# Nanobody variants against ribosomal protein uS3

The target, small ribosomal subunit protein uS3: MALEKKFVKEAIRDRDIEEFLAKSFARAGYSHSEIQRTPLSIRITVYAHKPGIIIGRGGKNIDTMIETLKDEFGFENPQLDVQEVRVPDLDPFIISKWIVSAIERGINYKRVAHLALERVMGAGAVGVALRIAGKIGGDMARIEKFSEGYLKYSGEPAETDVKTAYAQANVKLGTIGVQVRILTEPPKELELLKKIEKIKDEKVEKEIEEEVKEESEEKKEVEEVGNNKEKTDKGND

The starting nanobody: QLQLVESGGGLVQAGGSMRLSCAASRNIAFYPMGWHRQAPGKQRELVAKIEGDSTDAADSVKGRFTISRDNTKNTVYLQMNSLKVEDTAVYYCAAKFWSRRSYYWGQGTQVTVSS

Predicted starting complex, target first:
């Protein structure tokens, strides 16, 4: 009972910290945070597109955030690390929040979904899959799926490198759930298959080149004989 | 604990201008801050708020009052222009206690607008 209440309190507190960081670092292209608790300390890793905005000149901004975390959440010695999101359009946390924001503004969810697919694929994704769930077309809740690239037909058996994020949109009719799954690199198995196909094609190309070379040499000999005959015949035409 | 001290209030003629200051005892860069006022016999009301780079003002003062802050001085300002007699009130600086949805309040500063 006491342990169960402790876990619930920590979960609520972690959600509050995440929300606080998201609002505080929105201009930095905030993605998400990872919170690691140990008996002696807490380590928070913030992922964002523009870590320099979070750090600030001379580290002043991040030092201020550390002080605020101490004051507001009671941490004695928090550690705050910042990691860069190099390509925001390949980050499912950023994309999911963008979709949620657009839906909350009243933009048609199908249009938002297709724009998201184009945005993610245009940034170089191997595949992208979206699920939008809720009362999106009427009174009844339903799930609509949108996908492009490798994840369109893969069935989802190779999930180890797929990055997934969830977000919720709050609209008049209720809550709309958004799941974003992005594959940024080909699966190892797919790379091996392409490598095997390339080796086979190169072997076939070598065999064709050798046959063409042999045929060309035979044709050259025949052409030399035929050209002598054609010279006498061309006076006809 | 966070302490807020208002200053800059006083007597001013209608149509005049006044700038209120709110000095904080700690860095306030990540706190939602605001100004509220309470006229005699009335309930305390929000006048203006600032969170990050976003500001907003109540309809009754929009275009006349501007909230700003200087995080290097831990200070929030309220610039009040085109003052009216109905702006007479005690003005309070507030900081939102983020984790509990409650407020830290200053002691208030009196603004009196004479006609």
């Amino acid at each position: 009972m006491a342990l169960e209440k402790k876990f619930v309190k920590e979960a609520i507190r972690d959600r509050d910290i995440e929300e606080f960081l998201a609002k505080s670092f929105a201009r930095a292209g905030y993605s998400h945070s990872e919170i690691q608790r140990t008996p002696l300390s807490i380590r928070i890793t913030v992922y964002a597109h523009k870590p320099g905005i979070i750090i600030g000149r001379g580290g002043k901004n991040i030092d201020t955030m550390i002080e605020t975390l101490k004051d507001e959440f009671g941490f004695e010695n928090p550690q705050l690390d910042v990691q860069e999101v190099r390509v925001p359009d390949l980050d499912p946390f950023i994309i999911s929040k963008w979709i949620v924001s657009a839906i909350e503004r009243g933009i048609n969810y199908k249009r938002v979904a297709h724009l998201a697919l184009e945005r993610v694929m245009g940034a170089g994704a191997v595949g992208v899959a979206l699920r939008i769930a809720g009362k999106i077309g009427g009174d009844m809740a339903r799930i609509e799926k949108f996908s492009e690239g490798y994840l369109k037909y893969s069935g989802e058996p190779a999930e180890t490198d797929v990055k997934t994020a969830y977000a919720q949109a709050n609209v008049k009719l209720g809550t709309i759930g958004v799941q974003v799954r992005i594959l940024t690199e080909p699966p190892k198995e797919l790379e091996l298959l392409k490598k095997i196909e390339k080796i086979k094609d190169e072997k076939v190309e070598k065999e064709i080149e050798e046959e063409v070379k042999e045929e060309s040499e035979e044709k050259k000999e025949v052409e030399e004989v035929g050209n002598n005959k054609e010279k006498t015949d061309k006076g006809n035409d | 604990q966070l302490q807020l001290v208002e200053s800059g209030g006083g007597l001013v003629q209608a149509g005049g201008s006044m700038r209120l200051s709110c000095a904080a005892s700690r860095n306030i860069a990540f706190y939602p801050m605001g100004w509220h006022r309470q006229a005699p016999g009335k309930q305390r009301e929000l006048v203006a708020k600032i969170e990050g780079d976003s500001t907003d003002a109540a309809d009754s003062v929009k275009g006349r009052f501007t909230i700003s802050r200087d995080n290097t001085k831990n200070t929030v300002y309220l610039q009040m222009n085109s003052l009216k007699v109905e702006d007479t009130a005690v003005y309070y600086c507030a900081a939102k206690f983020w984790s509990r949805r409650s407020y830290y309040w200053g002691q208030g500063t009196q603004v009196t607008v004479s006609s």

The site lies on target helices. It combines hydrophobic residues (F20, F25, M65, F73) with acidic ones (D16, E19, D71, E72) and basic ones (R15, K23, R27). The nanobody meets it mainly through its CDR1 and CDR3 loops. Numbering runs sequentially along each chain and follows no antibody scheme.

All structures and outcomes here come from computer prediction, with no experiment behind them. Each candidate makes a replacement in the parent, the best nanobody so far.

## CDR1 and the target surface around T64 and D71

What does R26Q do?

Result: It ranks lower. The parent's R26 lies against target D71 and forms a salt bridge with it. Neutral glutamine cannot pair charges, which may explain the drop, but the candidate's pose is too uncertain to show new contacts.

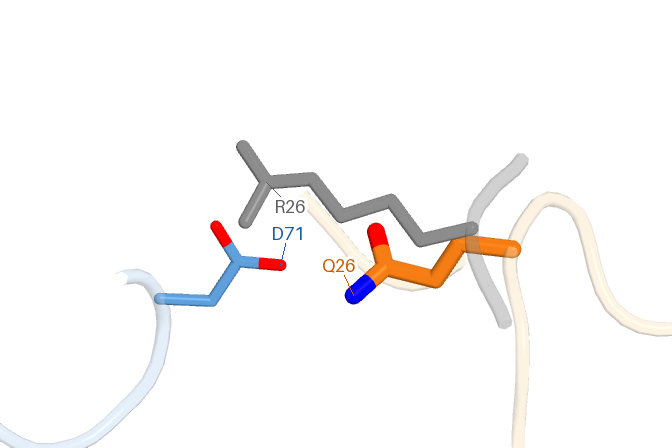
R26Q beside target D71, with the old side chain gray, the new one orange and target residues blue. These views use one predicted model apiece and draw its polar contacts as dashes; the discussion ignores those that don't recur across predictions.

How does R26Y fare?

Result: It comes out behind in the prediction, so R26 stays. Tyrosine offers bulk and a hydroxyl but no positive charge for target D71. With no reliable pose, blaming the missing charge remains an inference.

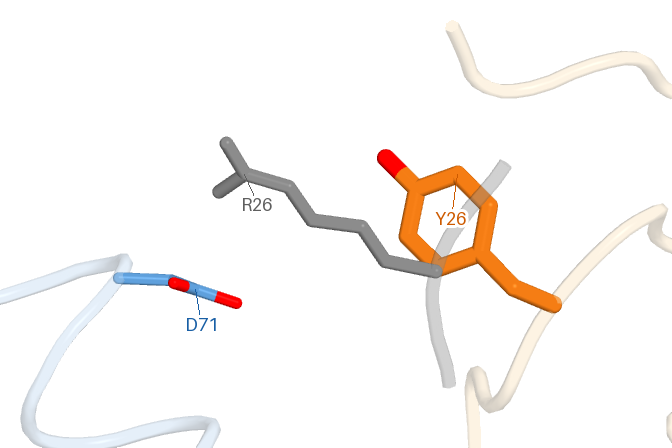
R26Y beside target D71.

What follows from A29L?

Result: The candidate ranks higher and becomes the parent. Alanine only grazes target T64, whereas leucine rests against both N61 and T64. The neighbouring binder residue F30 also gains contact with N61. The longer nonpolar side chain probably fills space that alanine leaves open.

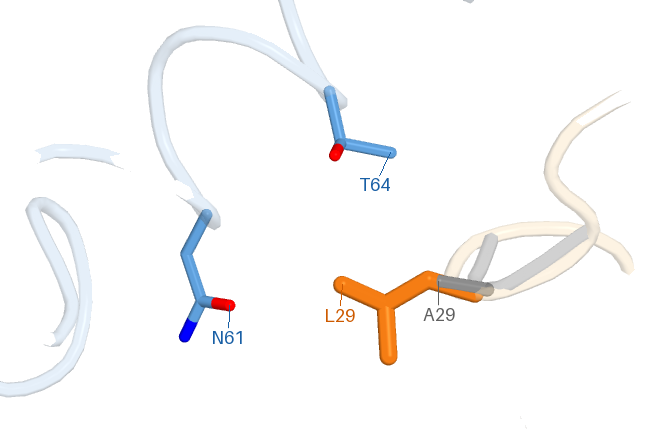
A29L with target N61 and T64.

How does Y31E compare with the parent?

Result: The modelled interaction gets much weaker, and Y31 is kept. Its ring lies against target T68 and E72, and it hydrogen-bonds to E72. The variant cannot be placed with confidence, but glutamate would remove the ring and bring negative charge to an already acidic patch.

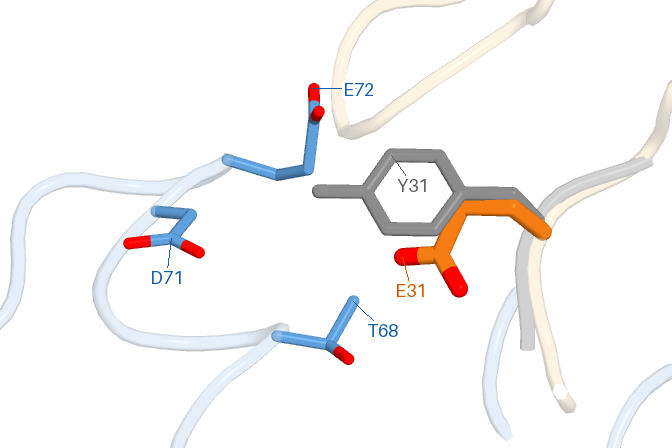
Y31E laid onto the parent's pose, with target T68, D71 and E72.

What is the effect of F30H?

Result: It ranks far lower and is set aside. F30 sits among target F20, S24, F25, N61, T64 and M65, a pocket with much nonpolar surface. Histidine's smaller, more polar ring plausibly suits that setting poorly, although there is no dependable pose to inspect.

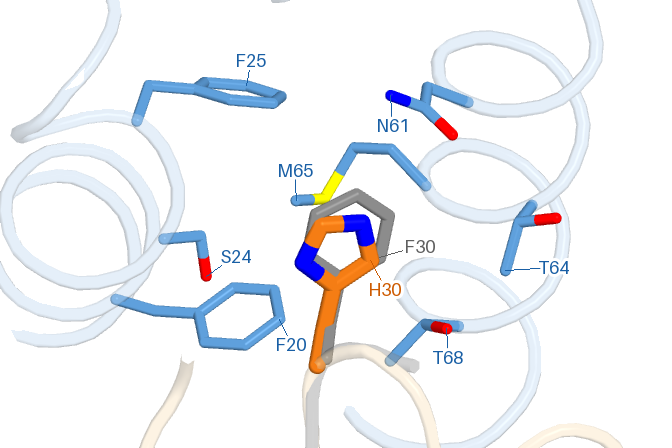
F30H laid onto the parent's pose, with target F20, S24, F25, N61, T64, M65 and T68.

## Positions across CDR3, CDR2 and CDR1

Where does S99G rank?

Result: It comes out ahead in the prediction and joins A29L in the parent. Before the replacement, S99 rests on target D16; glycine holds no steady target contact. Binder F30 also loses touch with N61, and binder D53 loses its salt bridge to target R27. These contacts do not explain the gain. Glycine may let the loop adopt a backbone shape that serine disfavours.

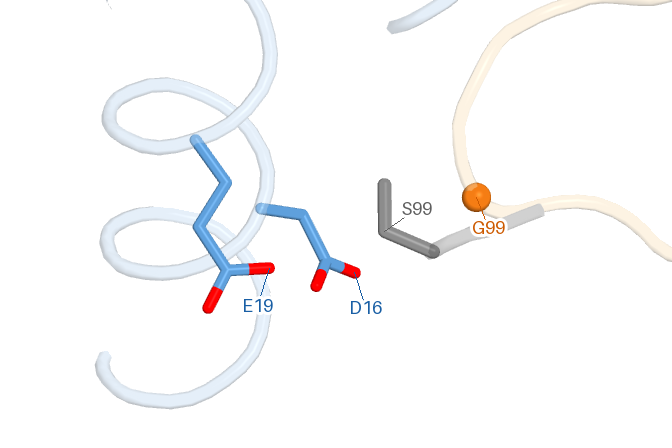
S99G with target D16 and E19.

What happens with A57Y?

Result: The ranking is about level, and A57 stays. Neither alanine nor tyrosine makes a lasting target contact from this CDR2 position, so the added ring appears to have nothing to engage.

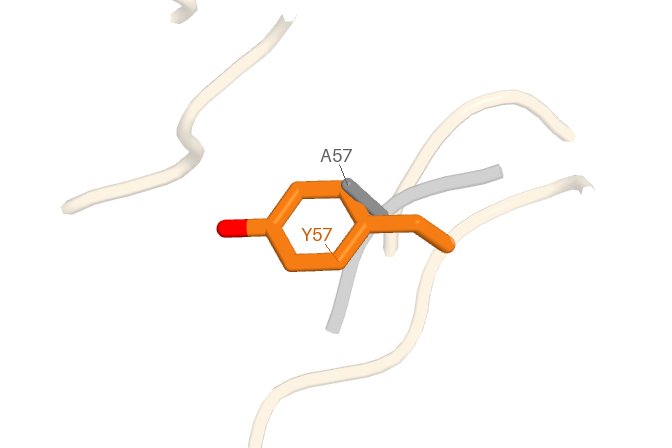
A57Y, with no target residue close enough to draw.

How does the design respond to R26L?

Result: It falls far behind in the prediction and is dropped. The pose is again uncertain. Leucine offers hydrocarbon, as arginine's stem does, but cannot form the salt bridge to target D71. Glutamine, tyrosine and leucine differ in shape, yet all lack the charge and all rank lower, which suggests that charge matters here.

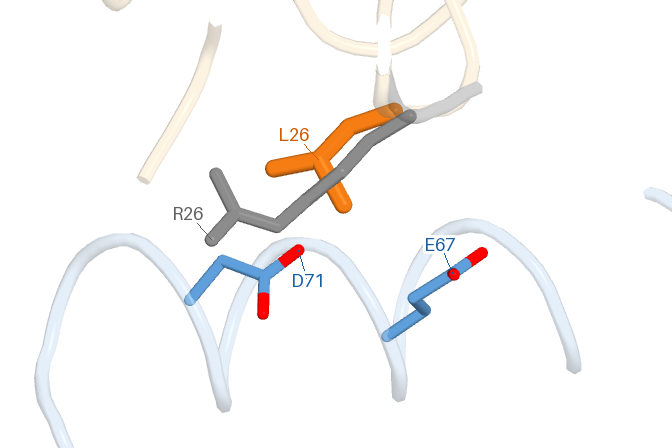
R26L laid onto the parent's pose, with target E67 and D71.

## CDR3 facing target E72 and D16

What comes of F97S?

Result: The modelled interaction gets much stronger, and this candidate is the new parent. F97 presses against target F20, T68, E72 and F73, while serine simply hydrogen-bonds to E72. Binder W98 gains contact with F73 and a backbone hydrogen bond to E72, and binder D53 regains its salt bridge to R27.

In exchange, binder E51 loses a salt bridge to target K23, and binder R100 loses its salt bridge to E72 and its hydrogen bond to that residue's backbone. One reading is that a small polar side chain suits E72 and leaves W98 room to settle, outweighing those losses.

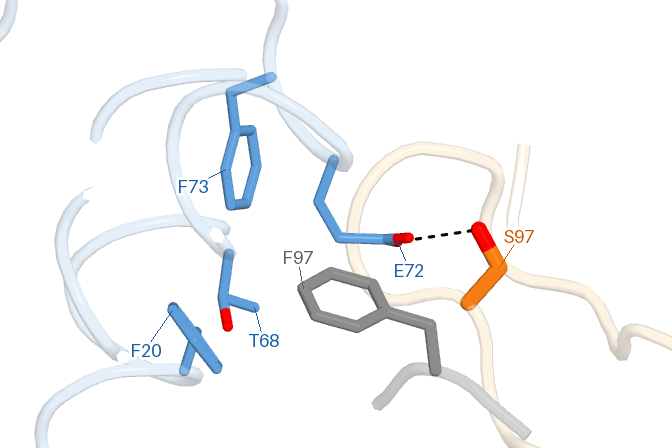
F97S with target F20, T68, E72 and F73.

How does S97N compare?

Result: It ranks about the same, so S97 remains. Asparagine only brushes target E72 in place of serine's hydrogen bond, while binder W98 picks up packing against E72. This hints that removing the phenyl ring matters more than that particular hydrogen bond.

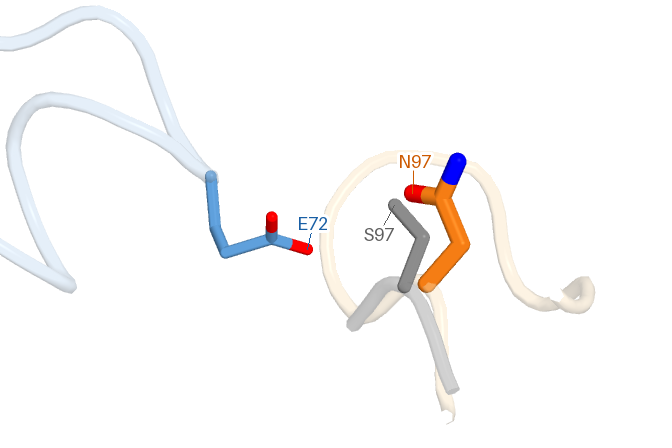
S97N beside target E72.

What does R101N do?

Result: The modelled interaction is essentially unchanged, and R101 is retained. Arginine forms a salt bridge with target D16 but also sits near the positive R15. Asparagine hydrogen-bonds to D16 instead. Losing an attraction and a repulsion together may roughly cancel out.

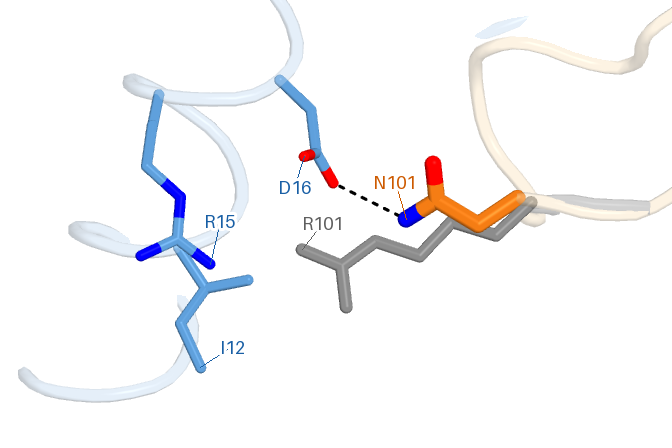
R101N with target I12, R15 and D16.

## Along the target helix from F20 to R27

How does F30I fare?

Result: It ranks far below the parent. Isoleucine keeps contact with target F20 and S24 but no longer reaches F25, N61, T64 or M65. Binder N27 and L29 also lose their hold on T64. New salt bridges, from binder R26 to E72 and binder E51 to K23, do not compensate. The short, branched side chain seems unable to span the pocket.

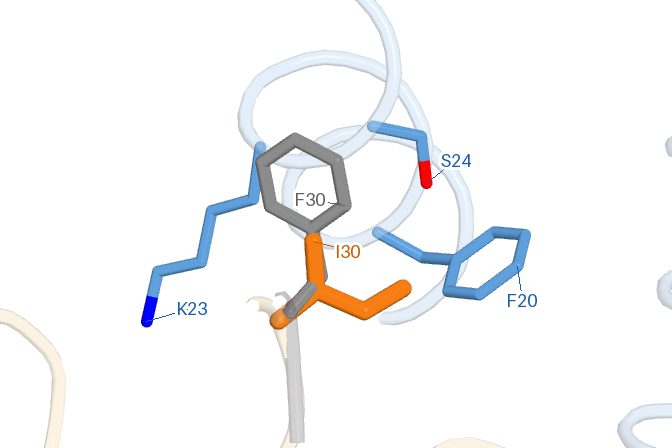
F30I with the parent laid onto the new pose, showing target F20, K23 and S24.

What is the effect of D53W?

Result: The two designs come out about even in the prediction, and D53 stays. Aspartate's salt bridge with target R27 gives way to tryptophan lying against the same residue. Arginine can partner either an acid or an aromatic ring, and here the two appear comparable.

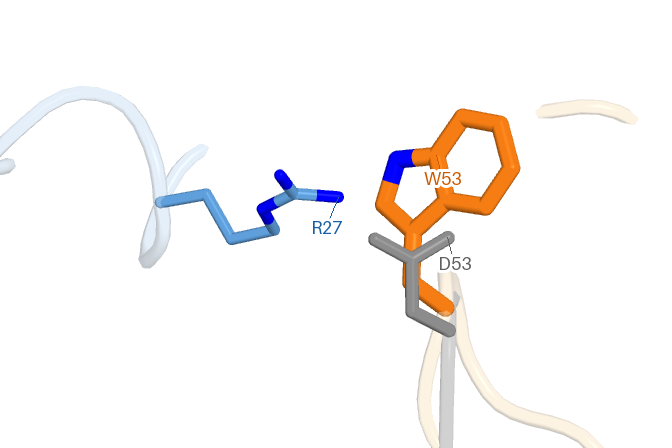
D53W beside target R27.

Where does F30L rank?

Result: It comes out far behind in the prediction, leaving the parent unchanged. Leucine touches target F20, T64 and M65 but misses S24, F25 and N61. Other contacts appear without rescuing it: salt bridges from binder E51 to K23 and binder K96 to E19, and binder W98 against E72. Taken with histidine and isoleucine, this suggests that the pocket needs a side chain both large and nonpolar.

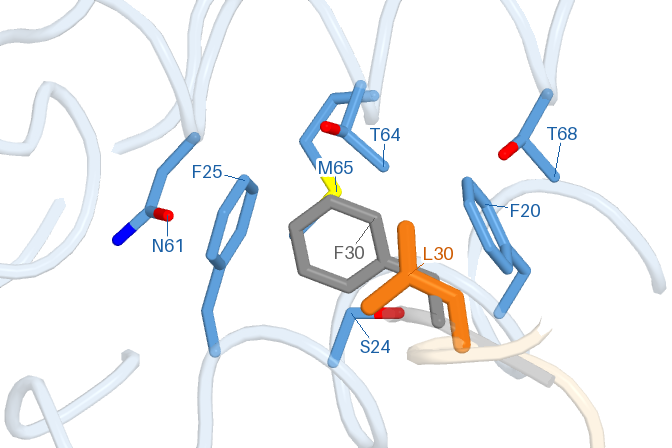
F30L with target F20, S24, F25, N61, T64, M65 and T68.

## The whole interface

The best design carries A29L/F97S/S99G. It ranks far higher than the start, and its interface is predicted with confidence.

Its sequence: QLQLVESGGGLVQAGGSMRLSCAASRNILFYPMGWHRQAPGKQRELVAKIEGDSTDAADSVKGRFTISRDNTKNTVYLQMNSLKVEDTAVYYCAAKSWGRRSYYWGQGTQVTVSS

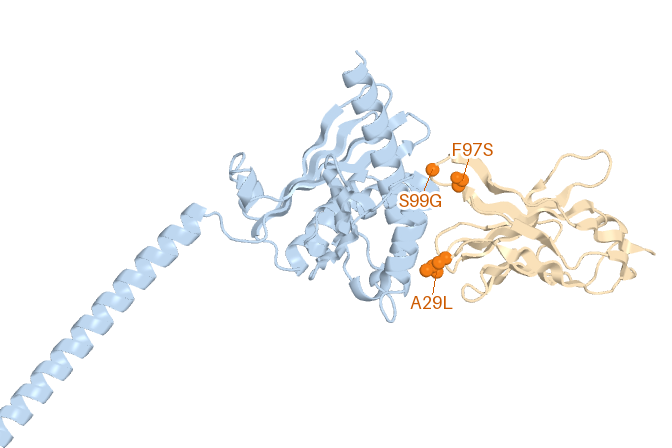
The final complex, with the target pale blue, the binder pale orange and side chains that differ from the start as orange spheres.

In CDR1, the predictions favor arginine at 26 for target D71, leucine at 29 against N61 and T64, phenylalanine at 30 spanning the pocket around F20, F25 and M65, and tyrosine at 31 against T68 and E72.

In CDR3, they favor a small polar residue at 97 and glycine at 99. These flank W98, which lies on target E19, F20, K23 and F73 but is never itself varied. Target E72 is a hub in this model, hydrogen-bonding with binder Y31, S97 and Y104 and through backbone bonds with W98 and G99. Binder positions 53, 57 and 101 tolerate the replacements tried.

The predictions argue against removing the positive charge at 26, putting a smaller or more polar residue at 30, placing an acid at 31, or keeping a bulky phenyl ring at 97.